# Reading the interface of a minibinder against a TFIIB-type domain

The target is a TFIIB-type domain-containing protein from Archaeoglobi, and the sequence used here may be a single domain of it. Its binding site combines strands and loops that expose nonpolar and aromatic side chains with a helix where methionines lie among charged residues.

Target sequence: MSLRILVCPVCNSTDVELDTGGVSGKYYCKNCGYIGSYVMEMTEGEYEEMHKMEEMKKEHDESK

The binder is an 85-residue minibinder that meets this site with its first two helices and the loop between them.

Starting design: HRRQMMAMLRRMRKLAELFRELKHEVSSRLLRRILANFRRFADLFRFNGYYDIHDEAMEVIDDLKDLIKEVAKIEARRARSGHNQ

This is the structural model for those sequences.
Amino acid sequence: MSLRILVCPVCNSTDVELDTGGVSGKYYCKNCGYIGSYVMEMTEGEYEEMHKMEEMKKEHDESK
Amino acid sequence: HRRQMMAMLRRMRKLAELFRELKHEVSSRLLRRILANFRRFADLFRFNGYYDIHDEAMEVIDDLKDLIKEVAKIEARRARSGHNQ
Repeated sequence: MSLRILVCPVCNSTDVELDTGGVSGKYYCKNCGYIGSYVMEMTEGEYEEMHKMEEMKKEHDESK
Repeated sequence: HRRQMMAMLRRMRKLAELFRELKHEVSSRLLRRILANFRRFADLFRFNGYYDIHDEAMEVIDDLKDLIKEVAKIEARRARSGHNQ
């Protein structure tokens, strides 16, 4: 299954939507407010791996 | 505008640092996906005239390309104990 998801290039949130009411069809991130014509695209499996890596880093930073 | 482009660059850097710290955990498939996205970001920076941000993004991209080579070697060594090529 090659379902692709949109990921905010600023905060890595998946709360990204295409503004179809706008003139140029820009993407909007509900988590950080990014507005732009470009977002990251990847499969769910790829996102899950990236998210897991980020969780491992957070736990490491918190232990400091 | 420029603030937003800088925020994207900062995220690219943090992500590349993360993957380098965790190179024994990350797959080359994910890294190649990220590289493709980063290359498109760099093109966006250049197209919008932010050449300084573009140059910095290219440094991150080059570092990521090196990391992909490192991870592919790790994966190849692991595959020698299995059946993978």

All structures and binding effects described here are computed estimates, with no experimental test behind them. Each step mutates the incumbent, the best design so far, and compares the variant with it.

## 1. Arg33→Ser

Arg33, in binder helix 2, lies against target Met42 and forms a salt bridge with Glu46, but also sits near the target's like-charged Arg4. The mutation is expected to be neutral. Serine hydrogen-bonds to target Glu46, and relief from repulsion may offset the lost bridge. The starting design remains the incumbent.

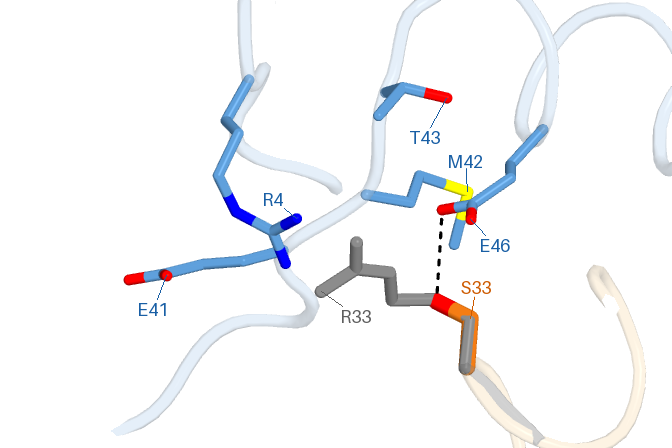
Arg33→Ser, with the old side chain gray, the new one orange, and target residues including Arg4, Met42 and Glu46 blue. The close-ups each come from a single predicted structure, whose polar contacts are dashed; the text goes by what most predictions agree on, which may be fewer bonds.

## 2. Ala7→Leu

In binder helix 1, Ala7 touches target Val10. Predicted affinity hardly moves, so the mutation is set aside. Leucine reaches the same valine, and binder Arg11 gains a hydrogen bond to target Asn12. The extra bulk apparently finds little more to cover.

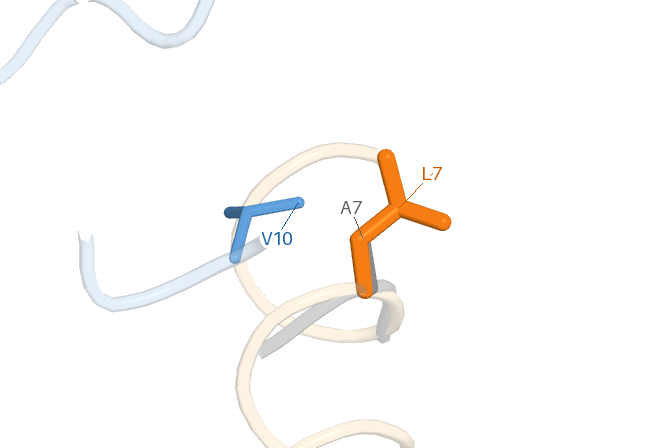
Ala7→Leu beside target Val10.

## 3. Arg11→Val

One turn along, binder Arg11 also rests on target Val10. Valine is expected neither to help nor to hurt, and the incumbent stands. It touches both Pro9 and Val10 of the target, suggesting that a little more nonpolar contact is not enough here.

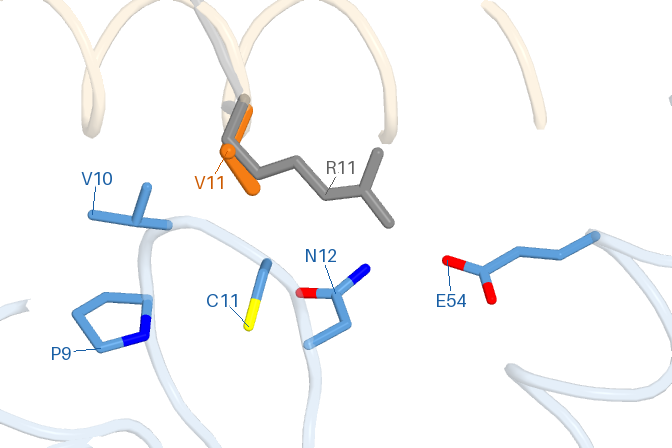
Arg11→Val near target Pro9, Val10 and Asn12.

## 4. Leu30→Gly + Arg40→Lys

In binder helix 2, Leu30 sits against target Glu46, Glu49 and Met50, while Arg40 leans on target Tyr38. The pair is expected to reduce affinity and is dropped. The variant cannot be placed reliably on the target, so its contacts are unknown. Glycine removes the side chain and tends to loosen helices, making it the likelier cause, though neither mutation is tested alone.

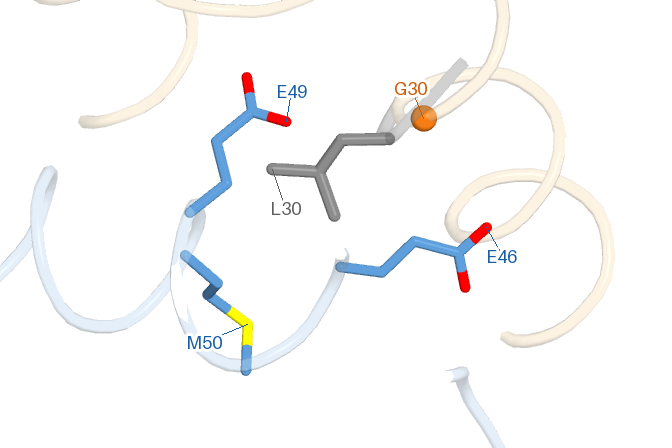
Leu30→Gly overlaid on the incumbent's pose, with target Glu46, Glu49 and Met50.

## 5. Leu30→Pro

Here binder Leu30 changes alone, at its contact with target Glu46, Glu49 and Met50. Proline is expected to hurt severely and is rejected. No dependable binding arrangement emerges. Lacking the backbone hydrogen that helical bonding uses, proline may distort helix 2 as well as give up leucine's packing.

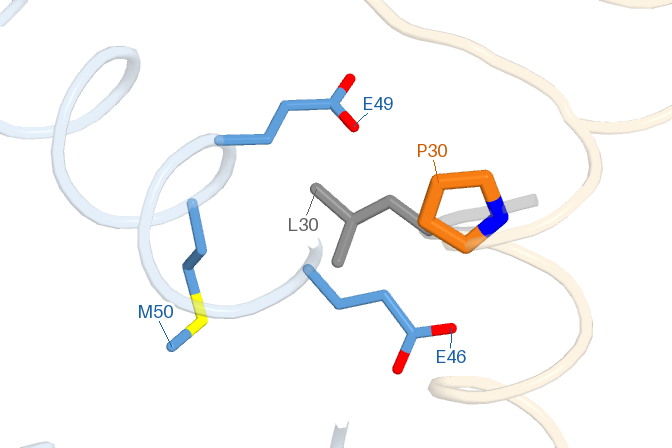
Leu30→Pro superimposed on the incumbent's pose, beside target Glu46, Glu49 and Met50.

## 6. Arg11→Thr + Leu30→His

Binder Arg11 touches Val10 in the target's loop, and binder Leu30 meets the target's helix. Together these mutations are expected to reduce affinity sharply, leaving the incumbent in place. The modeled complex is too uncertain to show contacts. A polar ring may be a poor substitute for leucine beside target Met50, although threonine could share the blame.

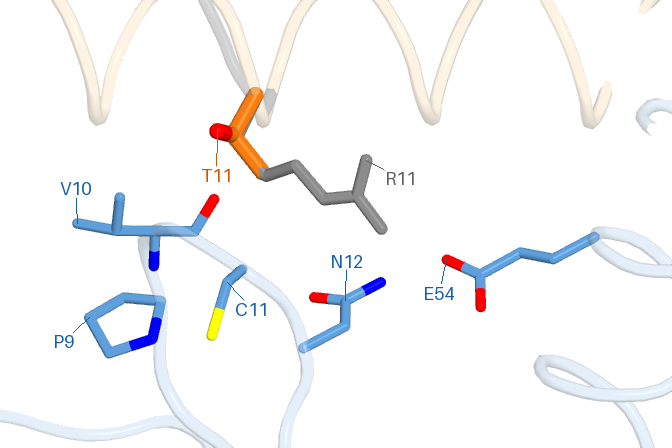
Arg11→Thr laid over the incumbent's pose, near target Pro9, Val10 and Asn12.

## 7. Met8→Ile + Leu30→Trp

Met8, in binder helix 1, contacts target Pro9, while Leu30 lies among target Glu46, Glu49 and Met50. This combination is expected to hurt greatly and is discarded. Its position on the target is unresolved. Tryptophan is hydrophobic but may be too large for leucine's space; the effect of isoleucine cannot be separated out.

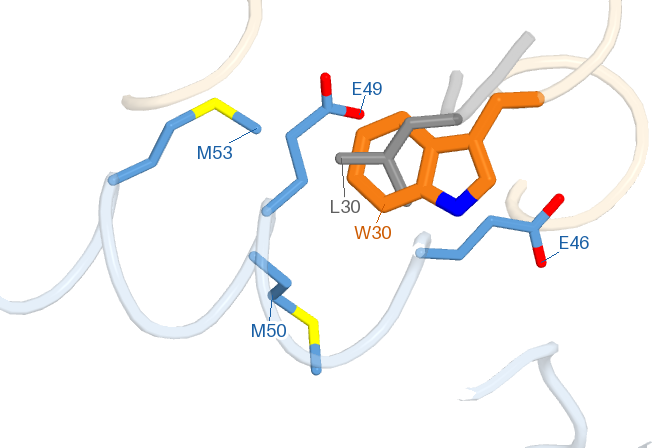
Leu30→Trp with target Glu46, Glu49, Met50 and Met53.

## 8. Arg11→Asn

Binder Arg11 is long and flexible, yet its only partner is target Val10. Asparagine is expected to enhance affinity, and this variant becomes the incumbent. Asn11 nestles against target Pro9 and Val10 and hydrogen-bonds to the Pro9 backbone and to target Asn12, which binder Leu15 now touches too. Since valine made similar packing contacts without benefit, the short amide's hydrogen bonds probably explain the gain.

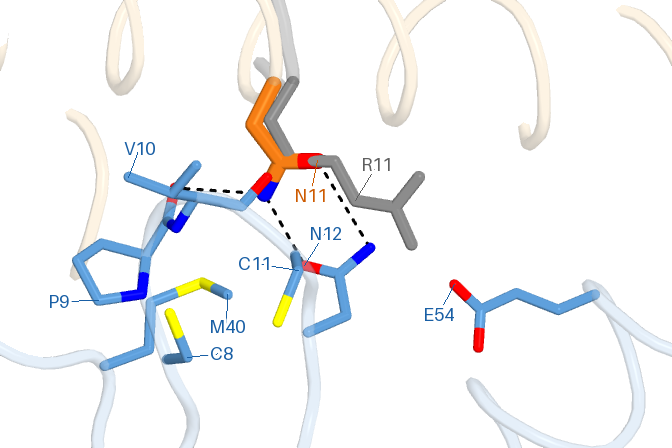
Arg11→Asn at the target loop containing Pro9, Val10 and Asn12.

## 9. Leu18→Ile + Phe41→Met

Leu18, in binder helix 1, meets target Met53, Glu54 and Lys57. Phe41, in helix 2, covers target Pro9, Val39 and Met40. The pair is expected to help, and both mutations join Asn11 in the incumbent.

Ile18 keeps leucine's partners, while Met41 exchanges target Val39 for Tyr38. Binder Lys14 gains a salt bridge to target Glu54, and binder Glu21 settles against target Lys57, though near the like-charged Asp61. Binder Leu15 and Phe19 lose touch with target Asn12 and Met50, respectively. A subtly better overall fit may be responsible, but neither mutation can take the credit alone.

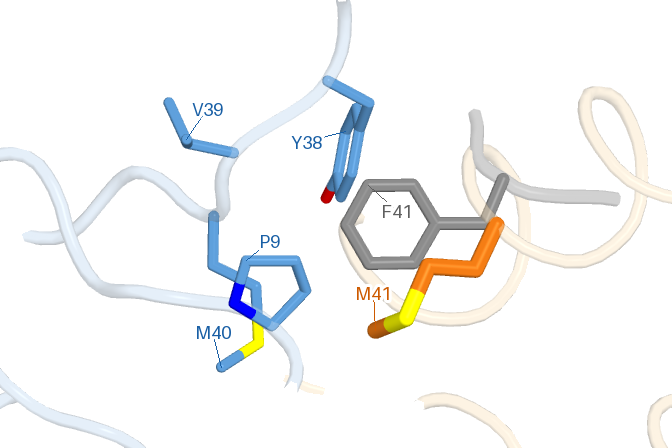
Phe41→Met among target Pro9, Tyr38, Val39 and Met40.

## 10. Asn11→Arg

Binder Asn11 holds the target's Pro9, Val10 and Asn12 through packing and hydrogen bonds. Restoring arginine is expected to reduce affinity, so asparagine stays. Arginine touches target Val10, Cys11 and Asn12, bonds to the Val10 backbone and forms a salt bridge with target Glu54. However, it leaves Pro9, and binder Lys14 loses its own bridge to Glu54. The new charge pair probably just replaces an existing one.

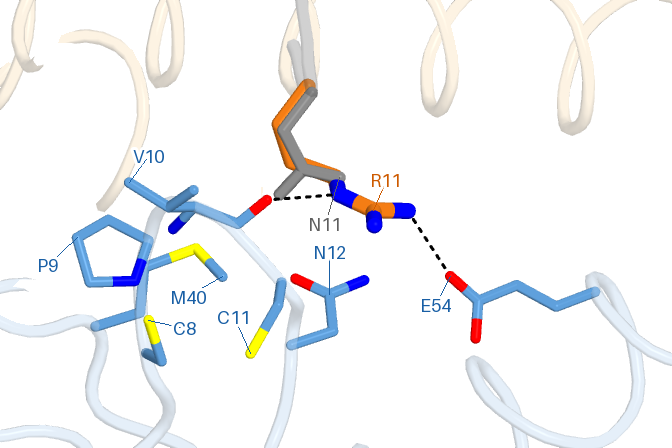
Asn11→Arg with target Pro9, Val10, Cys11, Asn12 and Glu54.

## 11. Ile18→Arg + Ser27→His

Binder Ile18 lies against target Met53, Glu54 and Lys57, and Ser27, in the binder's loop, hydrogen-bonds to target Glu49. Changing both is expected to hurt badly, and neither is kept. His27 preserves the bonding to Glu49 and adds packing, while Arg18 loses Glu54 and binder Glu21 no longer rests against Lys57. A positive charge beside that lysine may be unfavorable, or histidine may strain the loop.

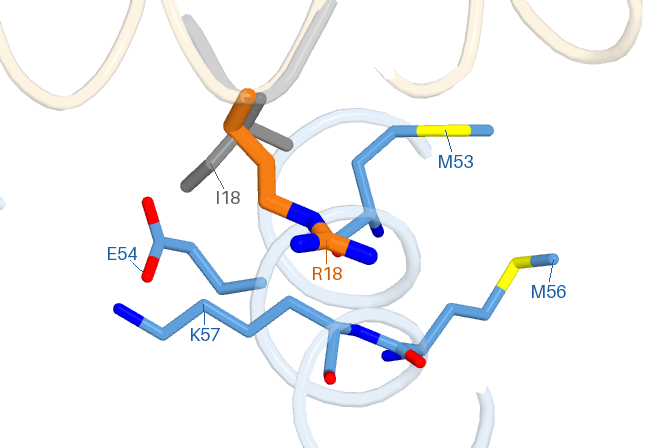
Ile18→Arg facing target Met53, Glu54, Met56 and Lys57.

## 12. Leu30→Ile + Leu44→Glu

Binder Leu30 contacts target Glu46, Glu49 and Met50, whereas Leu44, farther along helix 2, only grazes target Ser37 and Tyr38. The incumbent holds, as these mutations are expected to reduce affinity. Glu44 lies against Tyr38, and Ile30 keeps the glutamates but misses Met50. Branching closer to the backbone may cost isoleucine that reach, although the new charge at position 44 could also matter.

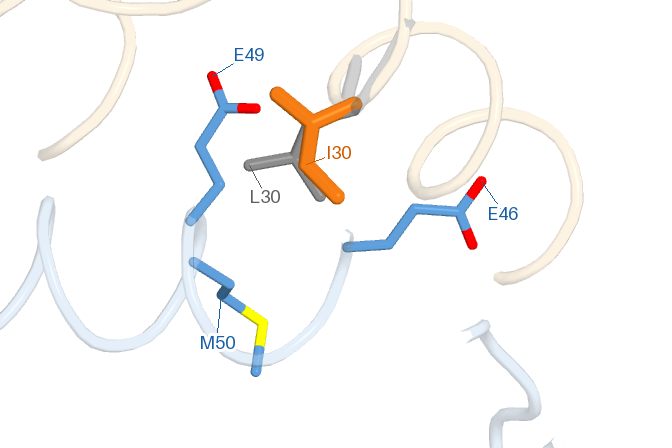
Leu30→Ile beside target Glu46, Glu49 and Met50.

## 13. Leu22→Gln + Leu44→Met

Leu22, in binder helix 1, touches target Met53 and Met56, and binder Leu44 skims target Ser37 and Tyr38. No appreciable change in affinity is expected, and the pair is not adopted. Gln22 leaves Met56 but stays against Met53 and bonds to its backbone, while Met44 meets Tyr38. Elsewhere, binder Leu15 and Phe19 regain contacts as Glu21 and Glu25 lose some, so the changes plausibly cancel.

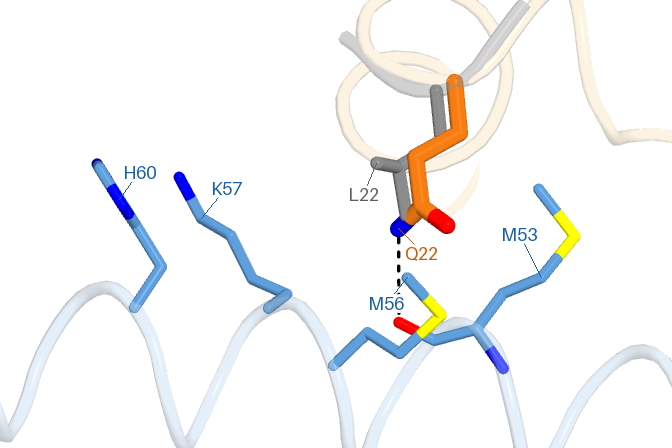
Leu22→Gln near target Met53, Met56, Lys57 and His60.

## 14. Ile18→Met + Leu30→Phe

Both binder residues face the target's helix, Ile18 at Met53, Glu54 and Lys57, and Leu30 at Glu46, Glu49 and Met50. The mutations are expected to reduce affinity steeply and are rejected. Those partners all remain, and Phe30 even adds Met53, but binder Arg29 loses a salt bridge to target Glu46 and binder Glu25 parts from Met53. The contacts do not readily explain so large a drop; the aromatic ring may crowd the interface.

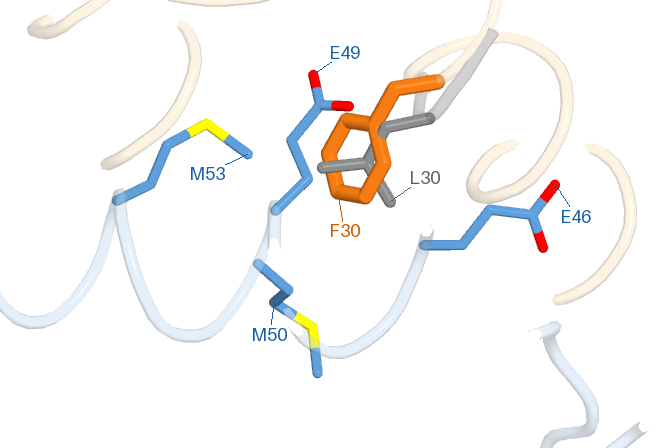
Leu30→Phe among target Glu46, Glu49, Met50 and Met53.

## 15. Gln4→Ile + Glu21→Gln

In binder helix 1, Gln4 touches target Tyr34 and bonds to the Ile35 backbone, while Glu21 forms a salt bridge with target Lys57 near Asp61. The expected effect is neutral, so the incumbent is unchanged. Ile4 and Gln21 retain the packing without those polar links, and binder Leu15 regains target Asn12. Removing the repulsion from Asp61 may balance the losses.

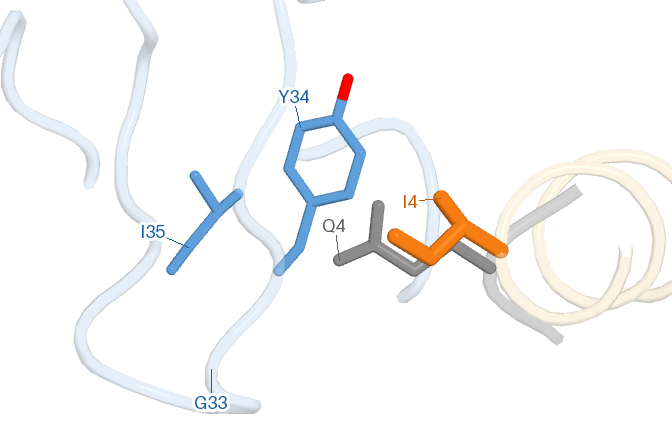
Gln4→Ile alongside target Gly33, Tyr34 and Ile35.

## 16. Met41→Ser

Binder Met41 rests on target Pro9, Tyr38 and Met40. Serine leaves predicted affinity about the same and is not carried forward. It only brushes Tyr38, but binder Met8 now contacts that ring and may compensate. A large side chain seems dispensable at position 41.

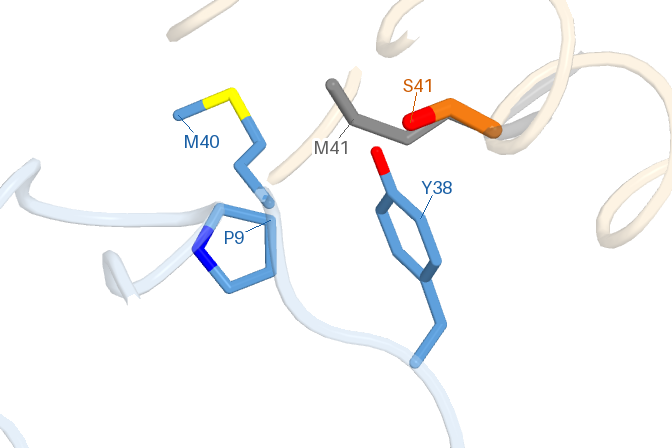
Met41→Ser with target Pro9, Tyr38 and Met40.

## 17. Asn11→Leu + Arg33→Lys

Binder Asn11 hydrogen-bonds to target Pro9 and Asn12, and binder Arg33 touches target Met42 and pairs with Glu46. Replacing them is expected to hurt, so both stay. Leu11 covers target Pro9, Val10 and Asn12 without hydrogen bonds, and Lys33 keeps its packing without the salt bridge. Binder Lys14 also loses its bridge to target Glu54. Because position 33 tolerated serine earlier, losing the amide is the likelier cause.

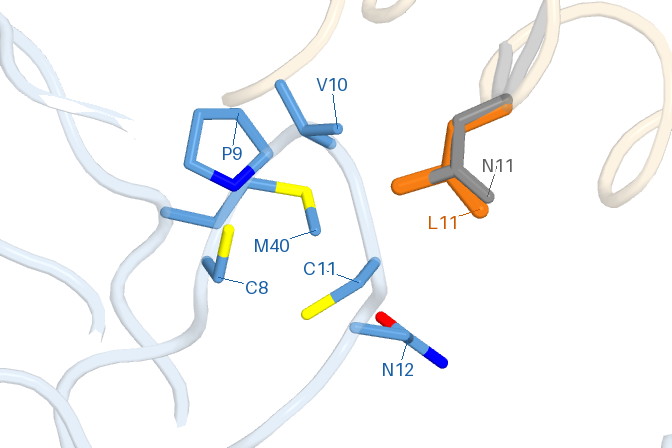
Asn11→Leu against target Pro9, Val10 and Asn12.

## 18. Arg33→Pro + Arg40→Lys

In binder helix 2, Arg33 engages target Met42 and Glu46 near Arg4, and Arg40 lies on target Tyr38. These mutations are expected to make little difference, and the incumbent remains. Pro33 touches only Glu46, Lys40 keeps Tyr38, and binder Arg29 loses its bridge to Glu46. Less repulsion from Arg4 may compensate, but the contacts do not explain why this helical position accepts proline.

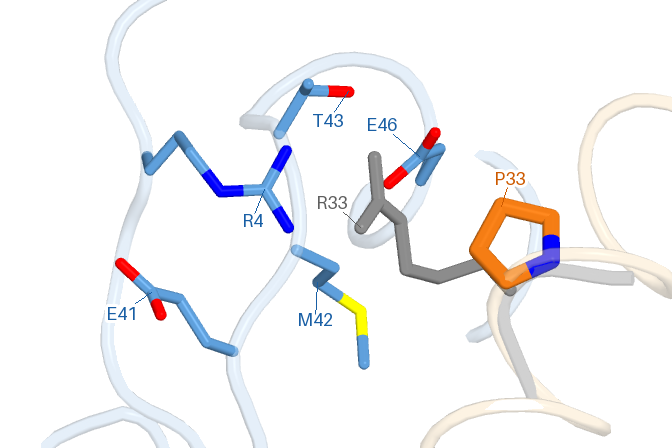
Arg33→Pro near target Arg4, Met42 and Glu46.

## What this target wants from a binder

The best design carries Arg11→Asn + Leu18→Ile + Phe41→Met. Together these are expected to enhance affinity greatly over the start, and the interface is modeled with confidence.

Final design: HRRQMMAMLRNMRKLAEIFRELKHEVSSRLLRRILANFRRMADLFRFNGYYDIHDEAMEVIDDLKDLIKEVAKIEARRARSGHNQ

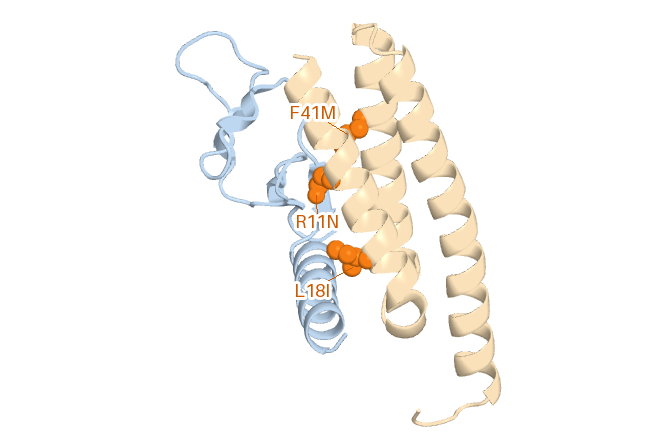
The final complex, with the target pale blue, the binder pale orange and the side chains that differ from the start as orange spheres.

Against the target's helix, the predictions favor leucine at binder position 30, where it reaches target Met50 between Glu46 and Glu49. Every variant that replaces it fares worse, whether with glycine, proline, isoleucine or an aromatic ring, although only proline is tested alone. Against the target's loop, they favor asparagine at binder position 11, a short amide able to hydrogen-bond to target Pro9 and Asn12. Arginine and nonpolar side chains appear less suitable there.

The predictions also favor isoleucine at binder position 18, beside target Met53, and serine at 27, bonded to target Glu49. That evidence comes from paired mutations, with Arg18 plus His27 a combination to avoid. Methionine at binder position 41 accompanies the gain with Ile18, but serine does about as well. Binder positions 4, 7, 21, 22, 33, 40 and 44 each accept at least one substitute with little predicted effect. Added contact alone is a poor guide to predicted affinity here: the models favor side chains sized to fit the target's helix and hydrogen bonds placed to meet its loop.